Target, the lactose-specific IIa component of the PTS system from Lactobacillales: MELGISRDQLTTISMNVILHAGNARDLNMSALDMLAKSDKDYDEIKRKMDSARKEINQAHKLQTDMIQLEANDKEVPFSVLFIHAQDTLMTITSEVMMTEKIVTILKNLEE

Starting antibody Fv, with each chain numbered sequentially: VH: QVQLVQSGAEVKKPGASVKVSCKAFGYTFTKDDIHWVRQAPGQGLEWVGWIDPDKIYTNYAQKFQGRVTMTRDTSISTAYMELSRLRSDDTAVYYCARLNQYLPALDIWGQGTMVTVSS VL: DIQMTQSPSSVSASVGDRVTIACRASESIRPFVNWYQQRPGKAPQLLIYAAKNLQSGVPSRFSGSGSGTDFTLTINSLQPEDFATYYCQQTKNLTSTFGGGTKLEIK

Structure prediction before any mutation:
Amino acid sequence: MELGISRDQLTTISMNVILHAGNARDLNMSALDMLAKSDKDYDEIKRKMDSARKEINQAHKLQTDMIQLEANDKEVPFSVLFIHAQDTLMTITSEVMMTEKIVTILKNLEE
Amino acid sequence: QVQLVQSGAEVKKPGASVKVSCKAFGYTFTKDDIHWVRQAPGQGLEWVGWIDPDKIYTNYAQKFQGRVTMTRDTSISTAYMELSRLRSDDTAVYYCARLNQYLPALDIWGQGTMVTVSS
Amino acid sequence: DIQMTQSPSSVSASVGDRVTIACRASESIRPFVNWYQQRPGKAPQLLIYAAKNLQSGVPSRFSGSGSGTDFTLTINSLQPEDFATYYCQQTKNLTSTFGGGTKLEIK
Repeated sequence: MELGISRDQLTTISMNVILHAGNARDLNMSALDMLAKSDKDYDEIKRKMDSARKEINQAHKLQTDMIQLEANDKEVPFSVLFIHAQDTLMTITSEVMMTEKIVTILKNLEE
Repeated sequence: QVQLVQSGAEVKKPGASVKVSCKAFGYTFTKDDIHWVRQAPGQGLEWVGWIDPDKIYTNYAQKFQGRVTMTRDTSISTAYMELSRLRSDDTAVYYCARLNQYLPALDIWGQGTMVTVSS
Repeated sequence: DIQMTQSPSSVSASVGDRVTIACRASESIRPFVNWYQQRPGKAPQLLIYAAKNLQSGVPSRFSGSGSGTDFTLTINSLQPEDFATYYCQQTKNLTSTFGGGTKLEIK
């Protein structure tokens, strides 16, 4: 199997995924804190959630490329750091999806 | 070979709009973000924003929010930046550049498009 | 927003000198710093990515280093073709910011 990416490149990609996932989590937690207030600014909450999605998208592109390398018979080296990066990304993706649902539920209840 | 080719120089009056194109060659256009960076005469580099040509996500510098729109046409591998309500201080060379996501860095730059705003 | 402060704004040096250009970030950004060279009338070109890695085709006299908030570009044995303006850039978040630039003038 032909090598698709070096270990150094995979380390850089993994750090980039973790960075974007962390940025998304910070934005999502900030949005949840605002939702917990009685005086909610839904426009600012939406801006934070949109930014969280953009961060997730940056990380997902890197993850998708690694999957596509393996699907095209290119070797991606085993990396505990990359596994951690993927776990972090999938966890925050779930948290963001749930927060978006909470926003929808709260808006519907207020109508 | 991998390259970005931009549209030609533009002369505009204050209040008008300009749309600069950036055509990609030699790589899969949708894989990498396109950044736009401008440089006023004698000045440094100023980041304008980026577009993800696959998902159509954009992010603009706060200074340009509300005046800039970035779009793309994947059928011709071309990104666009439109700047509205032009002012004389928008006079600059506008560059497009590819973000190589593995570095990450702007590894391929267009030749630049001079936009001159004068009455 | 992450601010990038670049120093000096200009430097004059002789062929063969060692030159060091500094870039400081308003918060920790390691290793998400890139360096670009821009020759007069030309588009910028990538020199160094991820703080220390040379882009393909860049001479080994260029090097980058740094940690946390403080980053440097060093040119060993300055050559006439190194007359240019140099920019640092951060890529840590969704925004991207450049340093103010350093113009390198050859004596």

All structures and outcomes described here were computed predictions, with no measured affinities behind them.

## Trial 1: heavy-chain Q101W

With the heavy-chain replacement Q101W in CDR-H3, the design underperformed the starting parent by a wide margin in silico. Gln101 had rested against target Leu62 and hydrogen-bonded to target Asp65. The tryptophan variant could not be placed reliably on the target, so its contacts were unknown. The rigid indole may have been too bulky for this site.

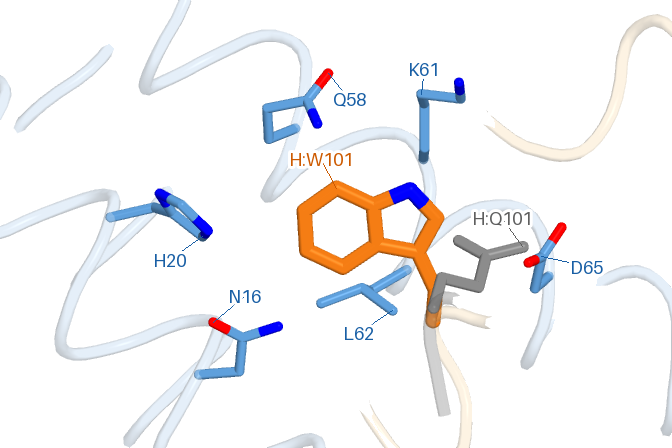
Heavy-chain Q101W, with the old side chain in gray, the new one in orange and target residues including Lys61, Leu62 and Asp65 in blue. In every panel, a dashed line is a polar contact in that particular model; the text counts only contacts that most of the models share.

## Trial 2: light-chain L94Q

Light-chain L94Q, in CDR-L3, underperformed the parent in silico. Leu94 had lain against target Ser51, Lys54 and Glu55. Glutamine still touched Lys54 and Glu55 and added hydrogen bonds to Glu55 and the Ser51 backbone, while heavy-chain Lys55 met target Asn57. The new bonds perhaps failed to repay the cost of stripping water from a polar amide.

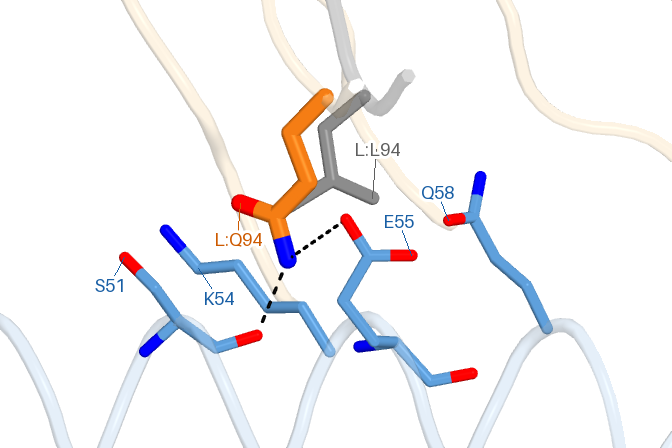
Light-chain L94Q beside target Ser51, Lys54, Glu55 and Gln58.

## Trial 3: light-chain K92I

The CDR-L3 replacement light-chain K92I ran level with the parent in silico and was not kept. Like lysine, isoleucine leaned on target Leu19. Its backbone gained a hydrogen bond to target Asn23, while light-chain Pro31 lost touch with target Met15. The tie suggested that the positive charge at position 92 was dispensable.

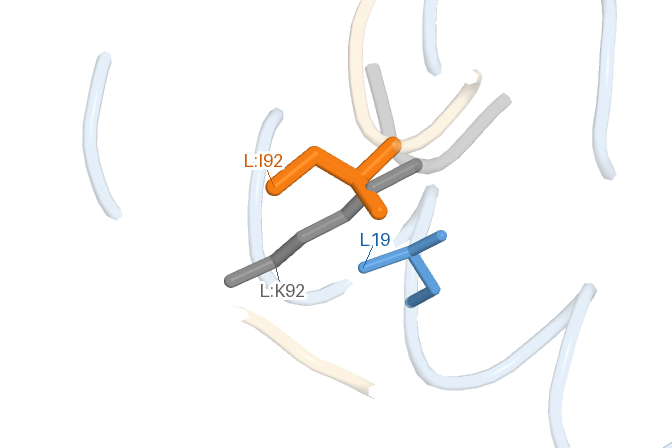
Light-chain K92I beside target Leu19.

## Trial 4: light-chain Q55H

Light-chain Q55H, in CDR-L2, made no appreciable difference in silico, and the parent stayed. Neither glutamine nor histidine held a lasting contact with the target, which probably explained the indifference.

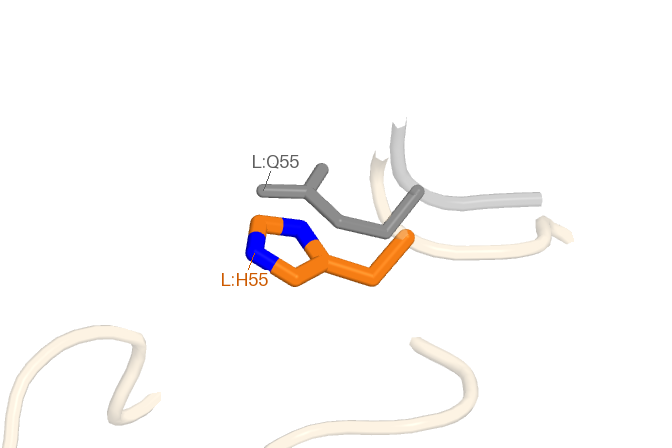
Light-chain Q55H, with no target residue near enough to be drawn.

## Trial 5: heavy-chain L103I

In CDR-H3, heavy-chain L103I roughly matched the parent in silico and was set aside. Leu103 had only grazed target Thr12, and isoleucine made no persistent contact. Giving up so marginal an interaction apparently cost little.

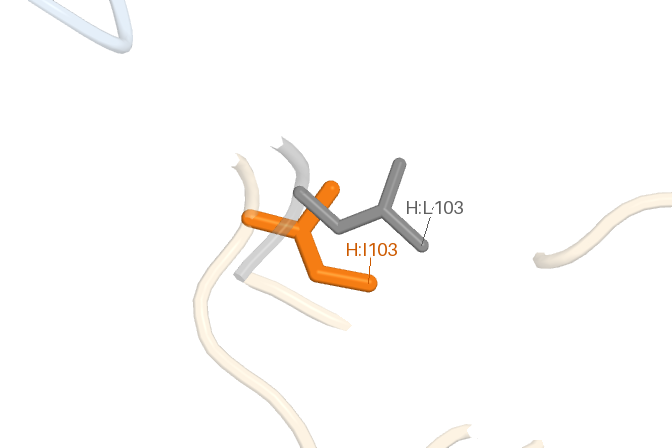
Heavy-chain L103I, with no target residue within drawing distance.

## Trial 6: light-chain K92L

A design carrying light-chain K92L underperformed the parent in silico. Leucine retained lysine's contact with target Leu19 and gained a backbone hydrogen bond to target Asn23, just as isoleucine had. The contacts did not explain why one isomer was tolerated and the other was not.

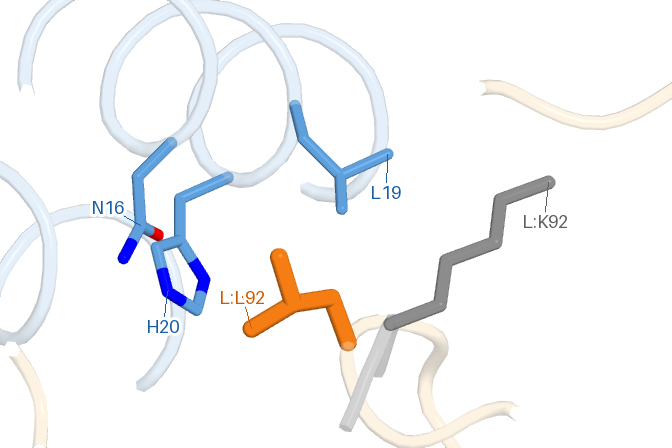
Light-chain K92L with target Asn16, Leu19 and His20.

## Trial 7: heavy-chain Y102E

Heavy-chain Y102E, in CDR-H3, came out about even with the parent in silico, so tyrosine stayed. Tyr102 had spread across target Ile13, Leu62, Asp65 and Met66 and hydrogen-bonded to Asp65. Glutamate touched only Ile13 and Asp65, bringing like charges close together, while heavy-chain Gln101 gained contact with target Lys61. Less packing and possible repulsion would ordinarily be expected to hurt, so the contacts left this tie largely unexplained.

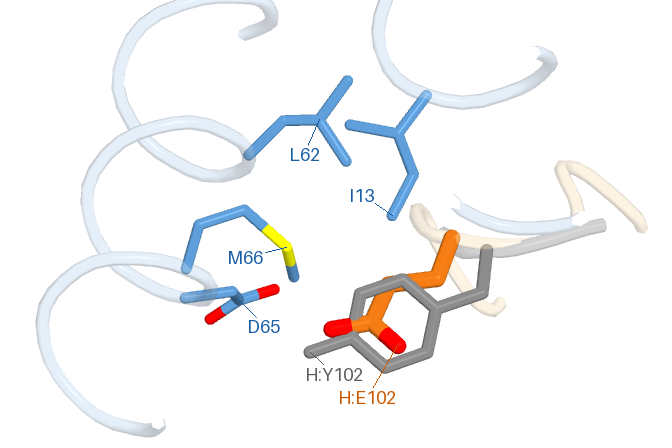
Heavy-chain Y102E among target Ile13, Leu62, Asp65 and Met66.

## Trial 8: light-chain F32W

Light-chain F32W, in CDR-L1, outperformed the parent in silico and was carried forward. Phe32 had sat against target Asn16 and Leu19, and tryptophan preserved those contacts while reaching target Met15. Its larger ring system plausibly covered more of this helix, where methionine and leucine offered a nonpolar surface.

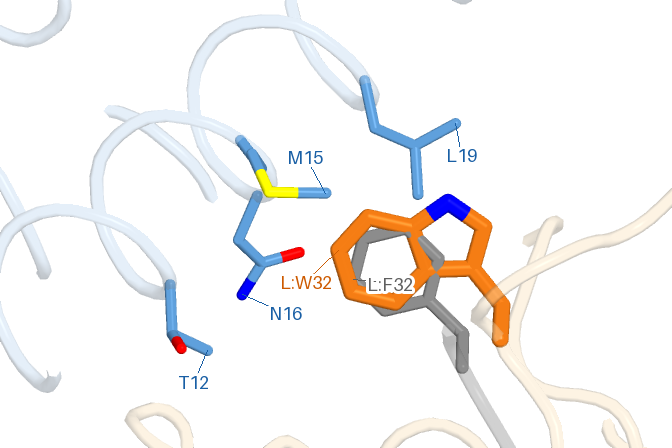
Light-chain F32W with target Thr12, Met15, Asn16 and Leu19.

## Trial 9: light-chain W32I

At the same position, light-chain W32I underperformed the new parent in silico. Isoleucine held on to target Leu19 but gave up Met15 and Asn16. Light-chain Pro31 also parted from Met15, and light-chain Lys92 lost the backbone hydrogen bond to target Asn23 that it made in this parent, although light-chain Leu94 regained target Ser51. The order of tryptophan, phenylalanine and isoleucine in coverage of the helix suggested that a broad aromatic face suited the site.

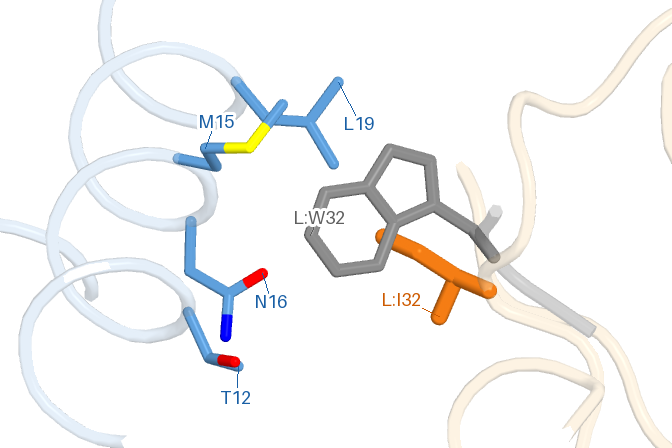
Light-chain W32I with target Thr12, Met15, Asn16 and Leu19.

## Trial 10: light-chain L94Y

The light-chain L94Y variant heavily underperformed the parent in silico. Leu94 had nestled against target Lys54 and Glu55, but no dependable model of the complex emerged with tyrosine. Taken with the glutamine result, this hinted that the position favored a nonpolar side chain of moderate size, despite its charged neighbors.

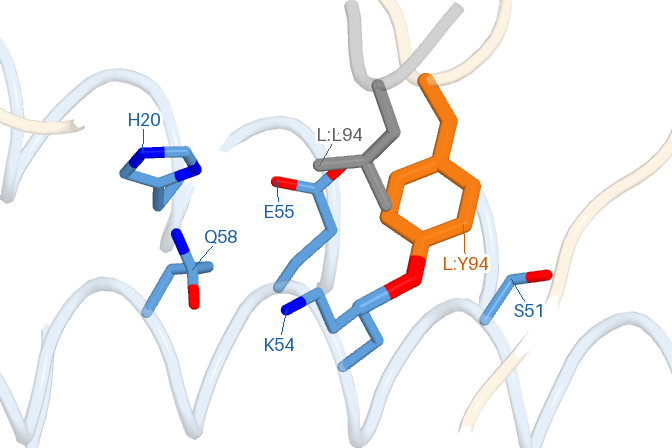
Light-chain L94Y near target Ser51, Lys54, Glu55 and Gln58.

## Trial 11: heavy-chain Q101L

Heavy-chain Q101L performed on a par with the parent in silico and was not adopted. Leucine lost glutamine's hydrogen bond to target Asp65, stayed against target Lys61 and Leu62, reached target Gln58 and formed a backbone hydrogen bond to target Asn16.

The surrounding contacts also shifted. Heavy-chain Asp33 left target Gln58 and Lys61, and both it and heavy-chain Asp52 formed salt bridges with target Lys54. Heavy-chain Tyr57 lost target Asn57, while light-chain Leu94 picked up target Ser51. These gains and losses may have canceled out.

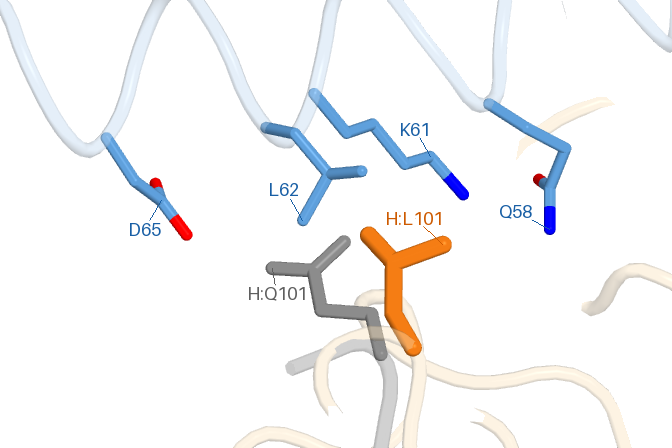
Heavy-chain Q101L with target Gln58, Lys61, Leu62 and Asp65.

## Trial 12: light-chain K92S

With light-chain K92S, the design greatly underperformed the parent in silico. Serine kept the backbone hydrogen bond to target Asn23 but no longer reached target Leu19, and light-chain Pro31 lost target Met15. A new hydrogen bond from light-chain Trp32 to target Asn16 and contact between light-chain Leu94 and target Ser51 did not compensate. Lysine's hydrocarbon stem probably mattered for covering Leu19, although the leucine variant had shown that this contact alone was not enough.

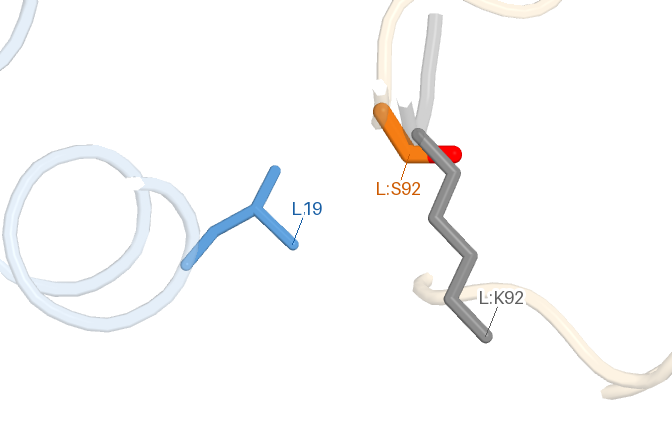
Light-chain K92S beside target Leu19.

## Trial 13: light-chain N93S

The CDR-L3 replacement light-chain N93S outperformed the parent in silico and joined F32W in the design. Asn93 had merely brushed target Asn23, and serine had no stable target contact. Elsewhere, heavy-chain Lys31 lost its salt bridge with target Asp65. These changes did not account for the gain, and an effect on the loop's shape remained only a possibility.

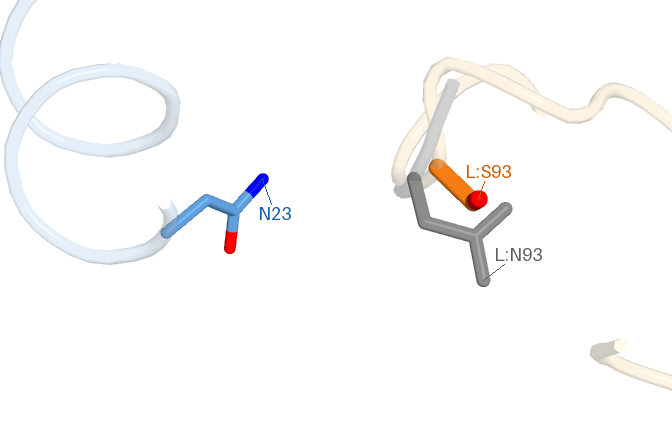
Light-chain N93S near target Asn23.

## Trial 14: heavy-chain Y57N

In CDR-H2, heavy-chain Y57N underperformed the parent in silico. The tyrosine had lain along target Lys54 and Asn57, whereas asparagine only skimmed these and target Gln58. Heavy-chain Asp52 lost its hydrogen bond to target Asn57, and heavy-chain Tyr102 its packing against target Asp65. In exchange, heavy-chain Trp50 met target Gln58 and the heavy-chain Lys31 backbone hydrogen-bonded to target Lys61. The small amide seemed unable to replace the ring's reach and surface.

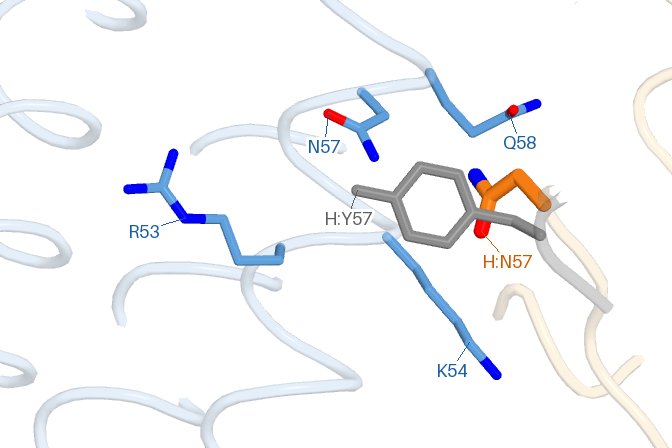
Heavy-chain Y57N facing target Arg53, Lys54, Asn57 and Gln58.

## Trial 15: heavy-chain Y102I

Heavy-chain Y102I gave a design that underperformed the parent in silico. Isoleucine retained only target Ile13, losing Leu62, Met66 and both the packing and hydrogen bond with Asp65, although heavy-chain Lys31 recovered its salt bridge to that aspartate. Since glutamate had been tolerated in an earlier parent, reach toward Asp65 or a polar tip may have mattered more than the ring itself.

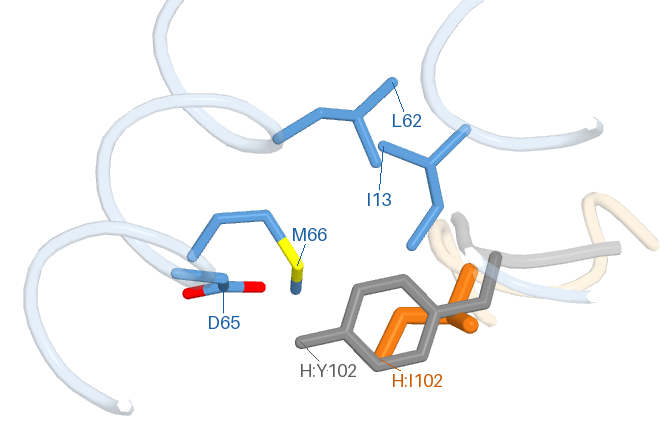
Heavy-chain Y102I among target Ile13, Leu62, Asp65 and Met66.

## Trial 16: heavy-chain Q101K

The heavy-chain Q101K variant outperformed the parent in silico and was kept. In this parent, Gln101 had made only glancing contact with target Asn16, Lys61 and Leu62. Lysine settled against Lys61 and Leu62, hydrogen-bonded to Asn16 through its backbone and formed a salt bridge with target Asp65, as did heavy-chain Lys31 once more. A slender, flexible chain with a positive tip probably supplied both packing and charge pairing, a combination that leucine and tryptophan could not offer.

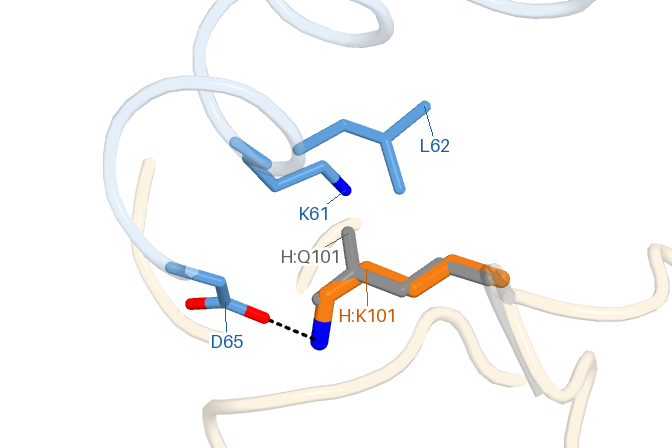
Heavy-chain Q101K with target Lys61, Leu62 and Asp65.

## The final design and what the predictions favored

The best design combined light-chain F32W+N93S with heavy-chain Q101K. It far outperformed the starting Fv in silico, and its interface was modeled with confidence.

Final sequence: VH: QVQLVQSGAEVKKPGASVKVSCKAFGYTFTKDDIHWVRQAPGQGLEWVGWIDPDKIYTNYAQKFQGRVTMTRDTSISTAYMELSRLRSDDTAVYYCARLNKYLPALDIWGQGTMVTVSS VL: DIQMTQSPSSVSASVGDRVTIACRASESIRPWVNWYQQRPGKAPQLLIYAAKNLQSGVPSRFSGSGSGTDFTLTINSLQPEDFATYYCQQTKSLTSTFGGGTKLEIK

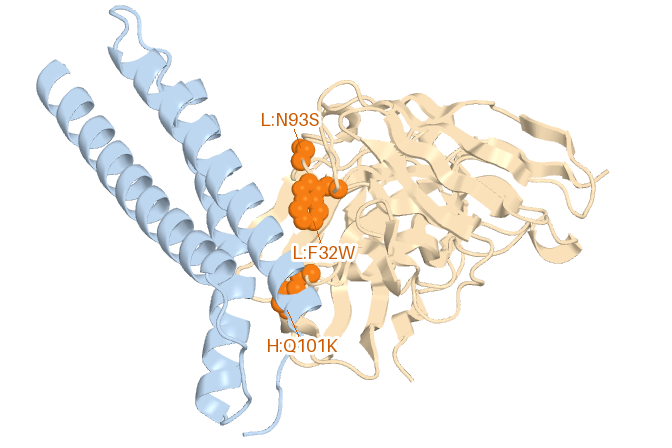
The whole final complex, with the target in pale blue, the binder in pale orange and light-chain F32W+N93S and heavy-chain Q101K as orange spheres.

On the heavy chain, the predictions favored charges complementary to the target's: Lys101 and Lys31 facing target Asp65, and Asp33 and Asp52 facing target Lys61, though only position 101 was varied. Tyr57 supplied a ring along target Lys54 and Asn57, next to an untested backbone hydrogen bond from heavy-chain Thr58 to that lysine. Heavy-chain Tyr102 covered target Ile13, Leu62, Asp65 and Met66, with glutamate a tolerated alternative.

On the light chain, they favored a large aromatic at position 32 over target Met15, Asn16 and Leu19, lysine or isoleucine at 92 against Leu19, and leucine at 94 against target Lys54, Glu55 and Gln58. Serine was preferred to asparagine at 93, for no evident reason at the interface.

The predictions argued against bulky rings at heavy-chain 101 and light-chain 94, and against side chains that gave up coverage: serine at light-chain 92, asparagine at heavy-chain 57, and isoleucine at light-chain 32 or heavy-chain 102. Glutamine at light-chain 94 and leucine at light-chain 92 were also disfavored, even though each added hydrogen bonding.